The target was a type II toxin-antitoxin system HicB family antitoxin from a Chloroflexota bacterium.

Target sequence: MNPQHYSMLIQWDDEDNIYIVSIPELKLKTHGKTYDEAVKNALEVIELWLEVATSDGRPIPPPQKYVA

Starting nanobody, numbered sequentially along its chain: DVQLVESGGGVVQPGGSLRLSCVASGYILLFFRLGWYRQAPGKEREKVAHILSSGYTNYADSAKGRFTISRDESKNTVYLQMNSLRPEDTAAYYCRAEGLTEDDDYWGQGTLVTVSS

Predicted structure:
């Protein structure tokens, strides 16, 4: 499963002055001070989640793909 | 399963200090945000402070300069050091843990803080 195929919703959070990244297929979230850091952290969280899910034999939700 | 147990509440005089503790049992190692909230009688629950997994902290205006949130990762514990307490700080204080998944949202049962002479 390619972590870069999962969806990301990146939103600015005025409360903490950070970007919140949500990954809806996996119901994950993380954050970063910049757009680049937020995306990087999101990919790391996805990789960790996929590693744990594979190790535990849990079903892995597929990435949502663009449909025109 | 994650269970949160708060402690450290009590009765204190104005100007006093208390240190609240929240011990997490289970696997909170993949947290997104840990925080303290409070609810006074007849009021809505409000945020007091939170700490992100990156270490960034945020405080409500009413807590700034008087309260400090911190955590001890080795003990799965988050703290709220409350100084210069005022009668308006009287409330039940609740610990909240939000994990990396949106389904990981846990609350403690609360610890009571009473500030009165």
């Amino acid at each position: 499963m390619n972590p870069q195929h999962y969806s990301m919703l990146i939103q600015w959070d005025d409360e903490d002055n950070i970007y919140i990244v949500s990954i809806p297929e996996l119901k994950l979230k993380t954050h970063g001070k910049t757009y680049d850091e937020a995306v990087k952290n999101a990919l790391e969280v996805i990789e960790l989640w996929l590693e744990v899910a594979t190790s535990d034999g849990r079903p892995i939700p597929p990435p949502q793909k663009y449909v025109a | 399963d994650v269970q949160l147990v708060e402690s450290g509440g009590g009765v204190v005089q104005p100007g006093g200090s208390l240190r609240l503790s929240c011990v997490a049992s289970g696997y909170i190692l993949l947290f997104f945000r840990l925080g303290w909230y409070r609810q006074a009688p007849g009021k809505e629950r409000e945020k007091v402070a939170h700490i992100l997994s990156s270490g960034y902290t945020n405080y409500a205006d009413s807590a700034k300069g008087r309260f400090t949130i911190s955590r001890d990762e080795s003990k799965n514990t988050v703290y709220l050091q409350m100084n210069s307490l005022r009668p308006e700080d009287t409330a039940a204080y609740y610990c909240r843990a939000e994990g990396l998944t949106e389904d990981d949202d846990y609350w403690g049962q609360g610890t009571l803080v009473t500030v009165s002479s």

All structures and outcomes here were computed, and none was confirmed by experiment.

The first variant, E102→W in the binder's CDR3 loop, was predicted to strengthen binding and became the parent sequence, the design on which further changes were made. The glutamate had lain against target K27, with a hydrogen bond joining their backbones. Tryptophan kept both contacts, spread onto target P24, L28 and K29, and hydrogen-bonded to the L28 backbone. The backbone of binder G99 also gained a bond to target K29. The broad indole ring probably suited this patch because proline, leucine and the stems of lysines all offer nonpolar surface.

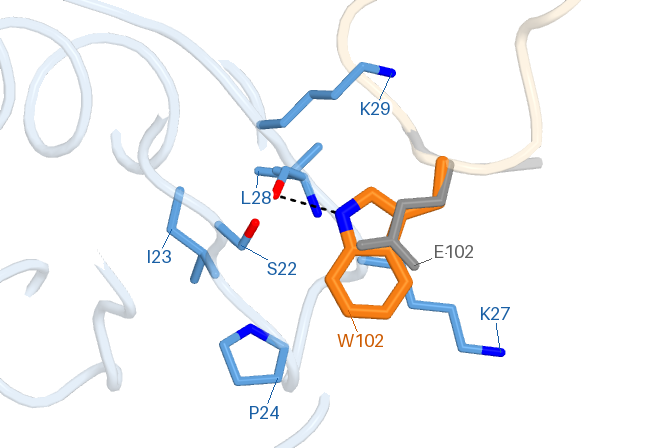
E102→W is shown with the old side chain in gray, the new one in orange, and target residues including P24, K27, L28 and K29 in blue. In every panel, a dashed line is a polar contact in that particular model; the text follows the consensus of the predictions, so the two can differ.

In CDR2, L52→F was predicted to be beneficial and was carried forward. Leucine had touched target D16 and H31, and phenylalanine reached I18 as well. Nearby, binder framework residue K47 moved its salt bridge from target E15 to D16, while binder F32 and H50 lost contact with target H31 and E15, respectively. A larger, flatter side chain may have filled the space beside target I18 and H31 more fully.

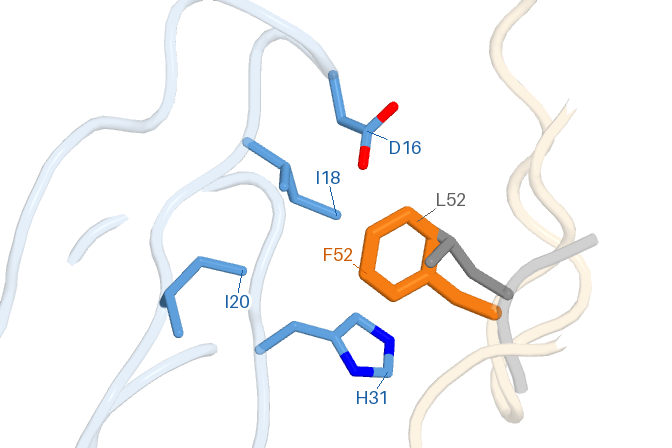
L52→F is shown beside target D16, I18, I20 and H31.

Combining L30→I with F52→H was predicted to weaken binding greatly, so the parent sequence stood. In CDR1, binder L30 had rested on target L48, which isoleucine only grazed. Histidine kept the phenylalanine's contacts with target D16, I18 and H31 and added a hydrogen bond to D16. Either the looser fit against the target helix or the more polar ring could have been responsible, since the two changes arrived together.

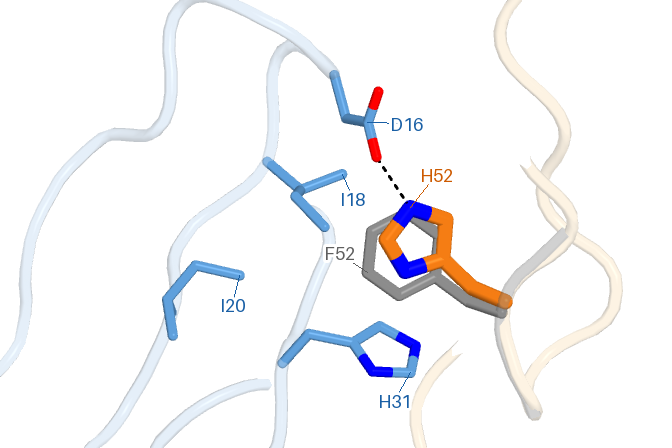
F52→H is shown among target D16, I18, I20 and H31.

The CDR1 change L29→F was predicted to be neutral and was not kept. Neither side chain made a consistent contact with the target, although binder F32 regained its contact with target H31. Extra hydrophobic bulk presumably offered little when it had no surface to settle against.

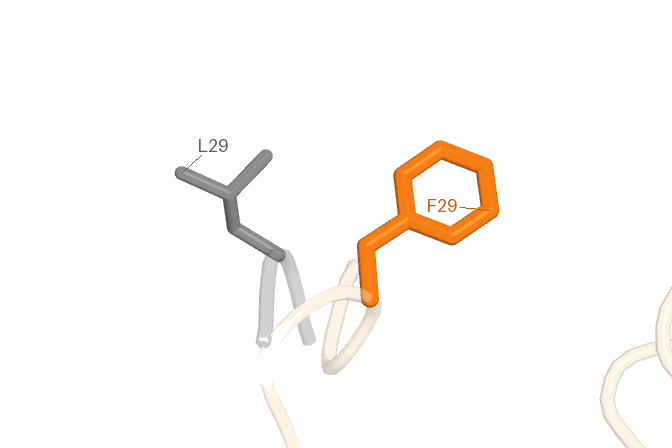
L29→F is shown with no target residue near enough to be drawn.

Two neighboring CDR3 changes, L100→V and T101→L, were together predicted to strengthen binding, and both entered the parent sequence. Valine preserved the backbone pairing with target K29 and the contact with target V45. L101 lay against target L28 as threonine had, though its backbone bond to K29 was gone. Binder L29 also came to rest on target L48, and binder F32 on target H31. A more hydrophobic neighbor for target L28 was one plausible benefit, but neither change could be credited separately.

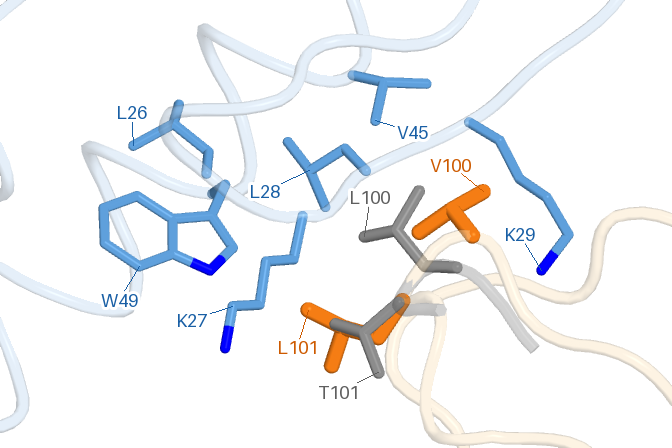
L100→V and T101→L are shown with target residues including L28, K29, V45 and W49.

A variant pairing the reversion F52→L with E98→R was predicted to be deleterious and was set aside. This time leucine touched target D16, I18 and H31, just as phenylalanine did, so reaching I18 was not unique to the ring. Binder E98 had only brushed target K29, and arginine found no lasting partner. The salt bridge from binder K47 returned from target D16 to E15. The result agreed with the earlier preference for phenylalanine, though R98 may have contributed.

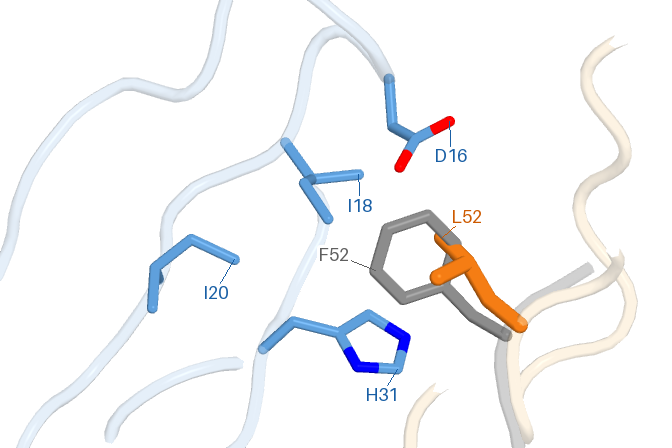
F52→L is shown next to target D16, I18, I20 and H31.

Y56→D, in CDR2, was predicted to weaken binding sharply. The tyrosine had covered target I18 and K33 and hydrogen-bonded to the backbone of target D16. Aspartate did none of this and merely skimmed target H31, while binder S54 lost its own hold on H31. A short, negatively charged side chain probably could not replace the reach and surface of the ring, and the parent sequence retained Y56.

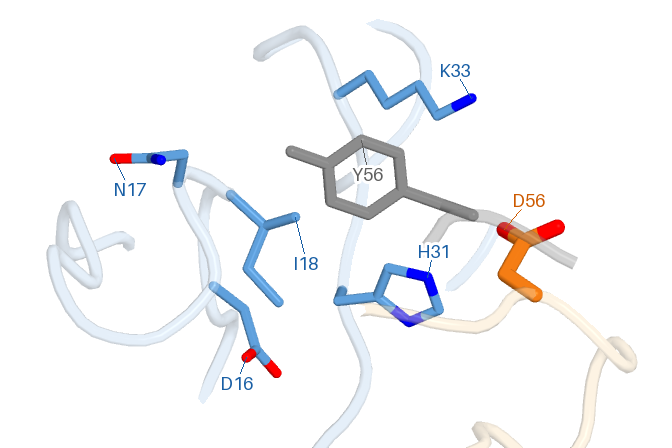
Y56→D is shown near target D16, N17, I18, H31 and K33.

On its own, F52→K was predicted to be deleterious, and it was discarded. Lysine still touched target I18 and H31, and it formed salt bridges with target D13 and D16 in place of the ring's packing on D16. Binder K47 again switched its salt bridge from target D16 to E15. Charged groups must shed water to pair up, so the new bridges may have repaid too little to offset losing the aromatic ring.

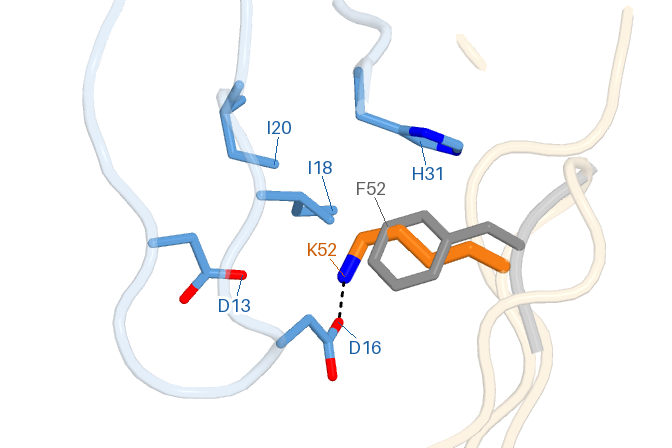
F52→K is shown with target D13, D16, I18, I20 and H31.

Made together, F32→T and W102→Y were predicted to weaken binding, and neither was adopted. Binder F32 had nestled against target I20, K29, T30 and H31, whereas threonine offered just a hydrogen bond to H31. Tyrosine at 102 kept most of the tryptophan's contacts, but traded target P24 for S22 and lost the bond to the L28 backbone. Both side chains had become smaller, so reduced packing at either site could have explained the loss.

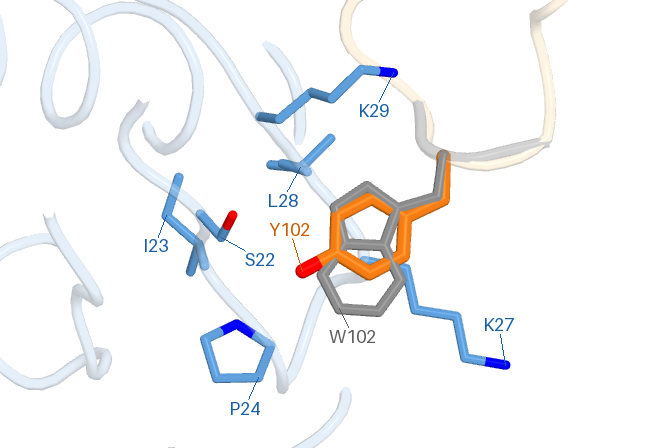
W102→Y is shown alongside target residues including S22, P24, K27, L28 and K29.

The single change F32→V was predicted to be deleterious, leaving the parent sequence as it was. Of the target patch formed by I20, K29, T30 and H31, valine reached only T30. New polar contacts elsewhere, including a salt bridge from binder R33 to target D13, did not compensate. Hydrophobic character alone therefore seemed insufficient at position 32, where size and shape probably mattered too.

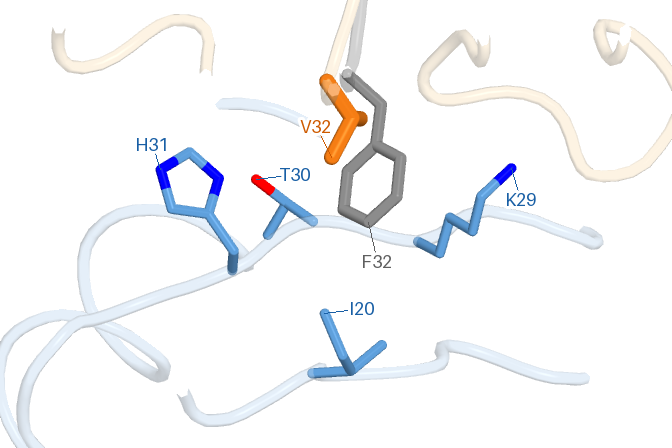
F32→V is shown facing target I20, K29, T30 and H31.

With R33→G and S54→E, binding was predicted to weaken greatly, and the pair was dropped. Glycine removed the salt bridge between binder R33 and target D16. Serine had touched and hydrogen-bonded to target H31, whereas glutamate brought its negative charge close to target E37. Binder F32 also slipped off target I20. Lost attraction, new repulsion and the flexibility of glycine could each have played a part.

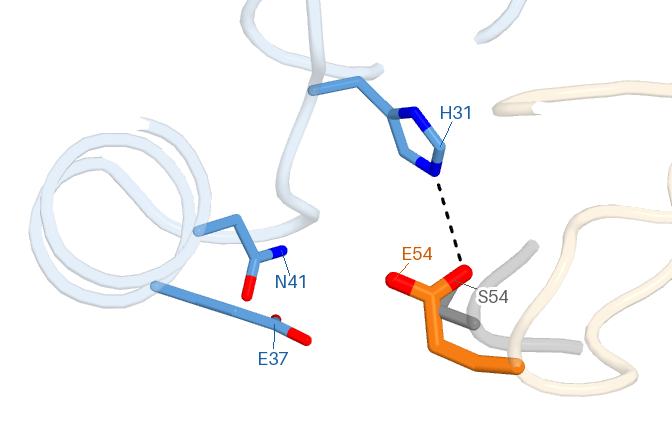
S54→E is shown with target H31, E37 and N41.

The variant carrying F32→Y and Y56→R was predicted to be strongly deleterious and went no further. Tyrosine at 32 stayed on target I20, K29 and H31 but lost T30. Arginine at 56 kept only target K33, giving up I18 and the bond to the D16 backbone. Those losses echoed Y56→D and suggested that Y56 was hard to replace, although a cost from the added hydroxyl at 32 could not be excluded.

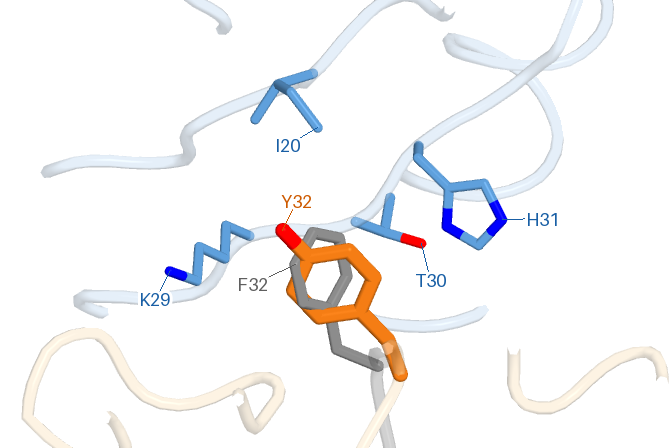
F32→Y is shown beside target I20, K29, T30 and H31.

Back in CDR3, L101→R was predicted to leave binding about the same, and leucine stayed. Arginine lay against target L28 as leucine had, despite coming near the like charge of target R58. Its long aliphatic stem may have stood in for leucine, which would mean this position could tolerate a charged tip.

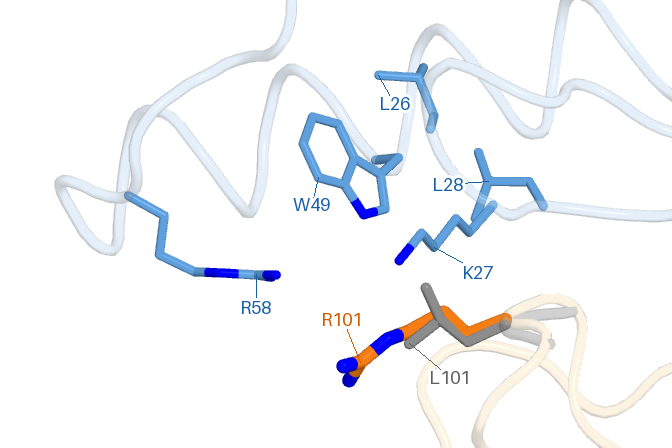
L101→R is shown among target L26, K27, L28, W49 and R58.

The adjacent changes F52→S and S53→R were predicted to weaken binding and were not retained. Serine at 52 touched target H31 but no longer D16 or I18. Arginine at 53 only grazed target T30 and H31, adding little to the original serine's faint contact with H31. Binder S54 also lost its hydrogen bond to that histidine. Removal of the ring was a likely contributor, in line with the other substitutions at 52.

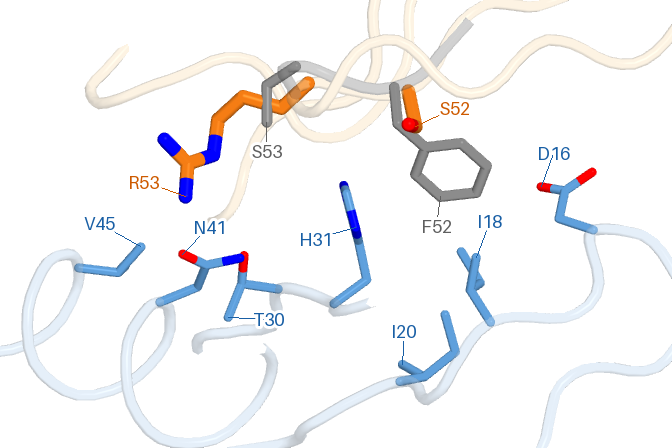
F52→S and S53→R are shown with target residues including D16, I18, T30 and H31.

R33→N, in CDR1, was predicted to be highly deleterious, so arginine remained. Binder R33 had formed a salt bridge with target D16, which a neutral asparagine could not reproduce. This variant could not be placed reliably on the target, leaving no new contacts to interpret. It did isolate position 33, however, and suggested that the arginine's charge or reach was important.

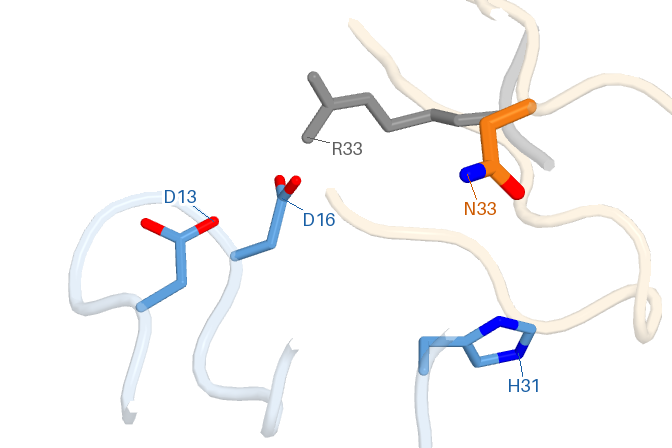
R33→N is shown near target D13, D16 and H31, with the variant laid onto the pose of the parent sequence.

For G99→T, the predicted effect was neutral, and the parent sequence kept glycine. Both residues hydrogen-bonded to target K29 through their backbone, which probably explained why adding a side chain mattered little. Elsewhere, binder L101 gained a backbone bond to target K29, while binder F32 lost touch with target H31.

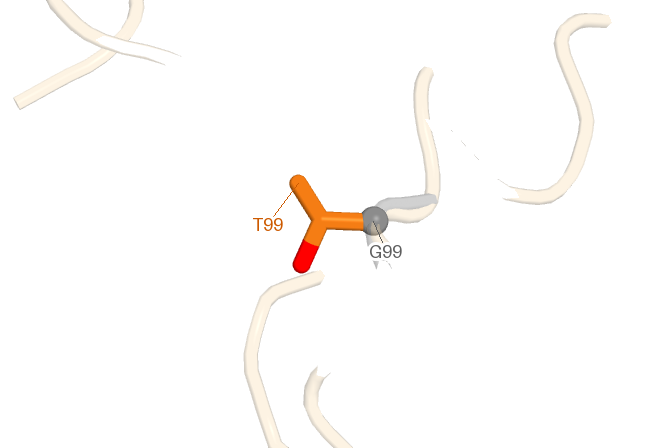
G99→T is shown with no target residue close enough to appear.

Pairing F52→H with N58→T was predicted to weaken binding, and neither change was taken up. Histidine again kept the contacts with target D16, I18 and H31 and added a hydrogen bond to D16. Threonine still touched and bonded to target D16, though the asparagine's bond to its backbone was lost. Binder S53 replaced S54 as a hydrogen-bond partner of target H31. Such similar contacts did not clearly explain the outcome.

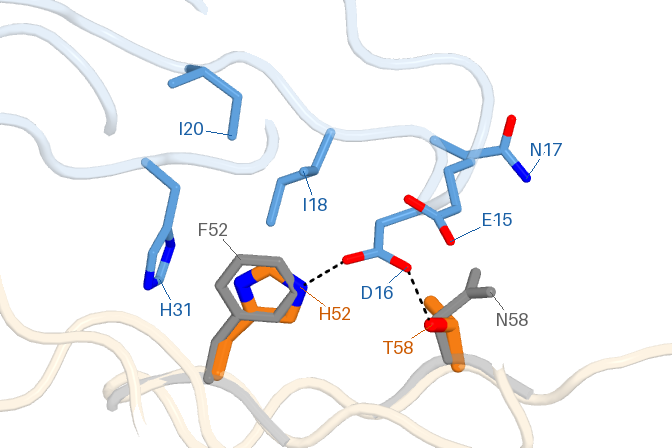
F52→H and N58→T are shown with target residues including E15, D16, I18 and H31.

The best design overall was the parent sequence carrying L52→F, L100→V, T101→L and E102→W. It had a confidently modelled interface and was predicted to bind far more strongly than the starting nanobody.

Final sequence: DVQLVESGGGVVQPGGSLRLSCVASGYILLFFRLGWYRQAPGKEREKVAHIFSSGYTNYADSAKGRFTISRDESKNTVYLQMNSLRPEDTAAYYCRAEGVLWDDDYWGQGTLVTVSS

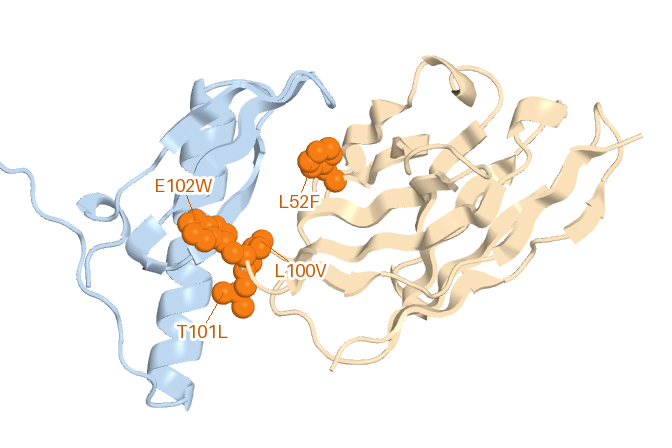
The whole final complex is shown with the target in pale blue, the binder in pale orange, and the side chains that differ from the start as orange spheres.

Taken together, the predictions favored large aromatic side chains laid across the target's strands. These were binder F32 on target I20 and K29 to H31, binder F52 on target I18 and H31, binder Y56 on target I18 and the nearby loop residue K33, and binder W102 on target K27 to L28 and K29, with P24 alongside. Around the acidic target loop at E15 and D16, they favored keeping binder R33, accompanied in the model by binder K47, H50 and N58. The preferred design also offered a small hydrogen-bonding S54 to target H31, paired its CDR3 backbone with target K27 and K29, and set aliphatic binder residues L29, L30 and V100 against the target helix bearing V45, L48 and V52.

Binder positions 29, 99 and 101 each tolerated the substitution tried there alone. The predictions argued against shrinking the aromatic residues, exchanging them for polar or charged ones even when a new hydrogen bond or salt bridge appeared, and removing R33. More tentatively, because the evidence came from paired changes, they also argued against altering binder L30 or placing an acid near target E37.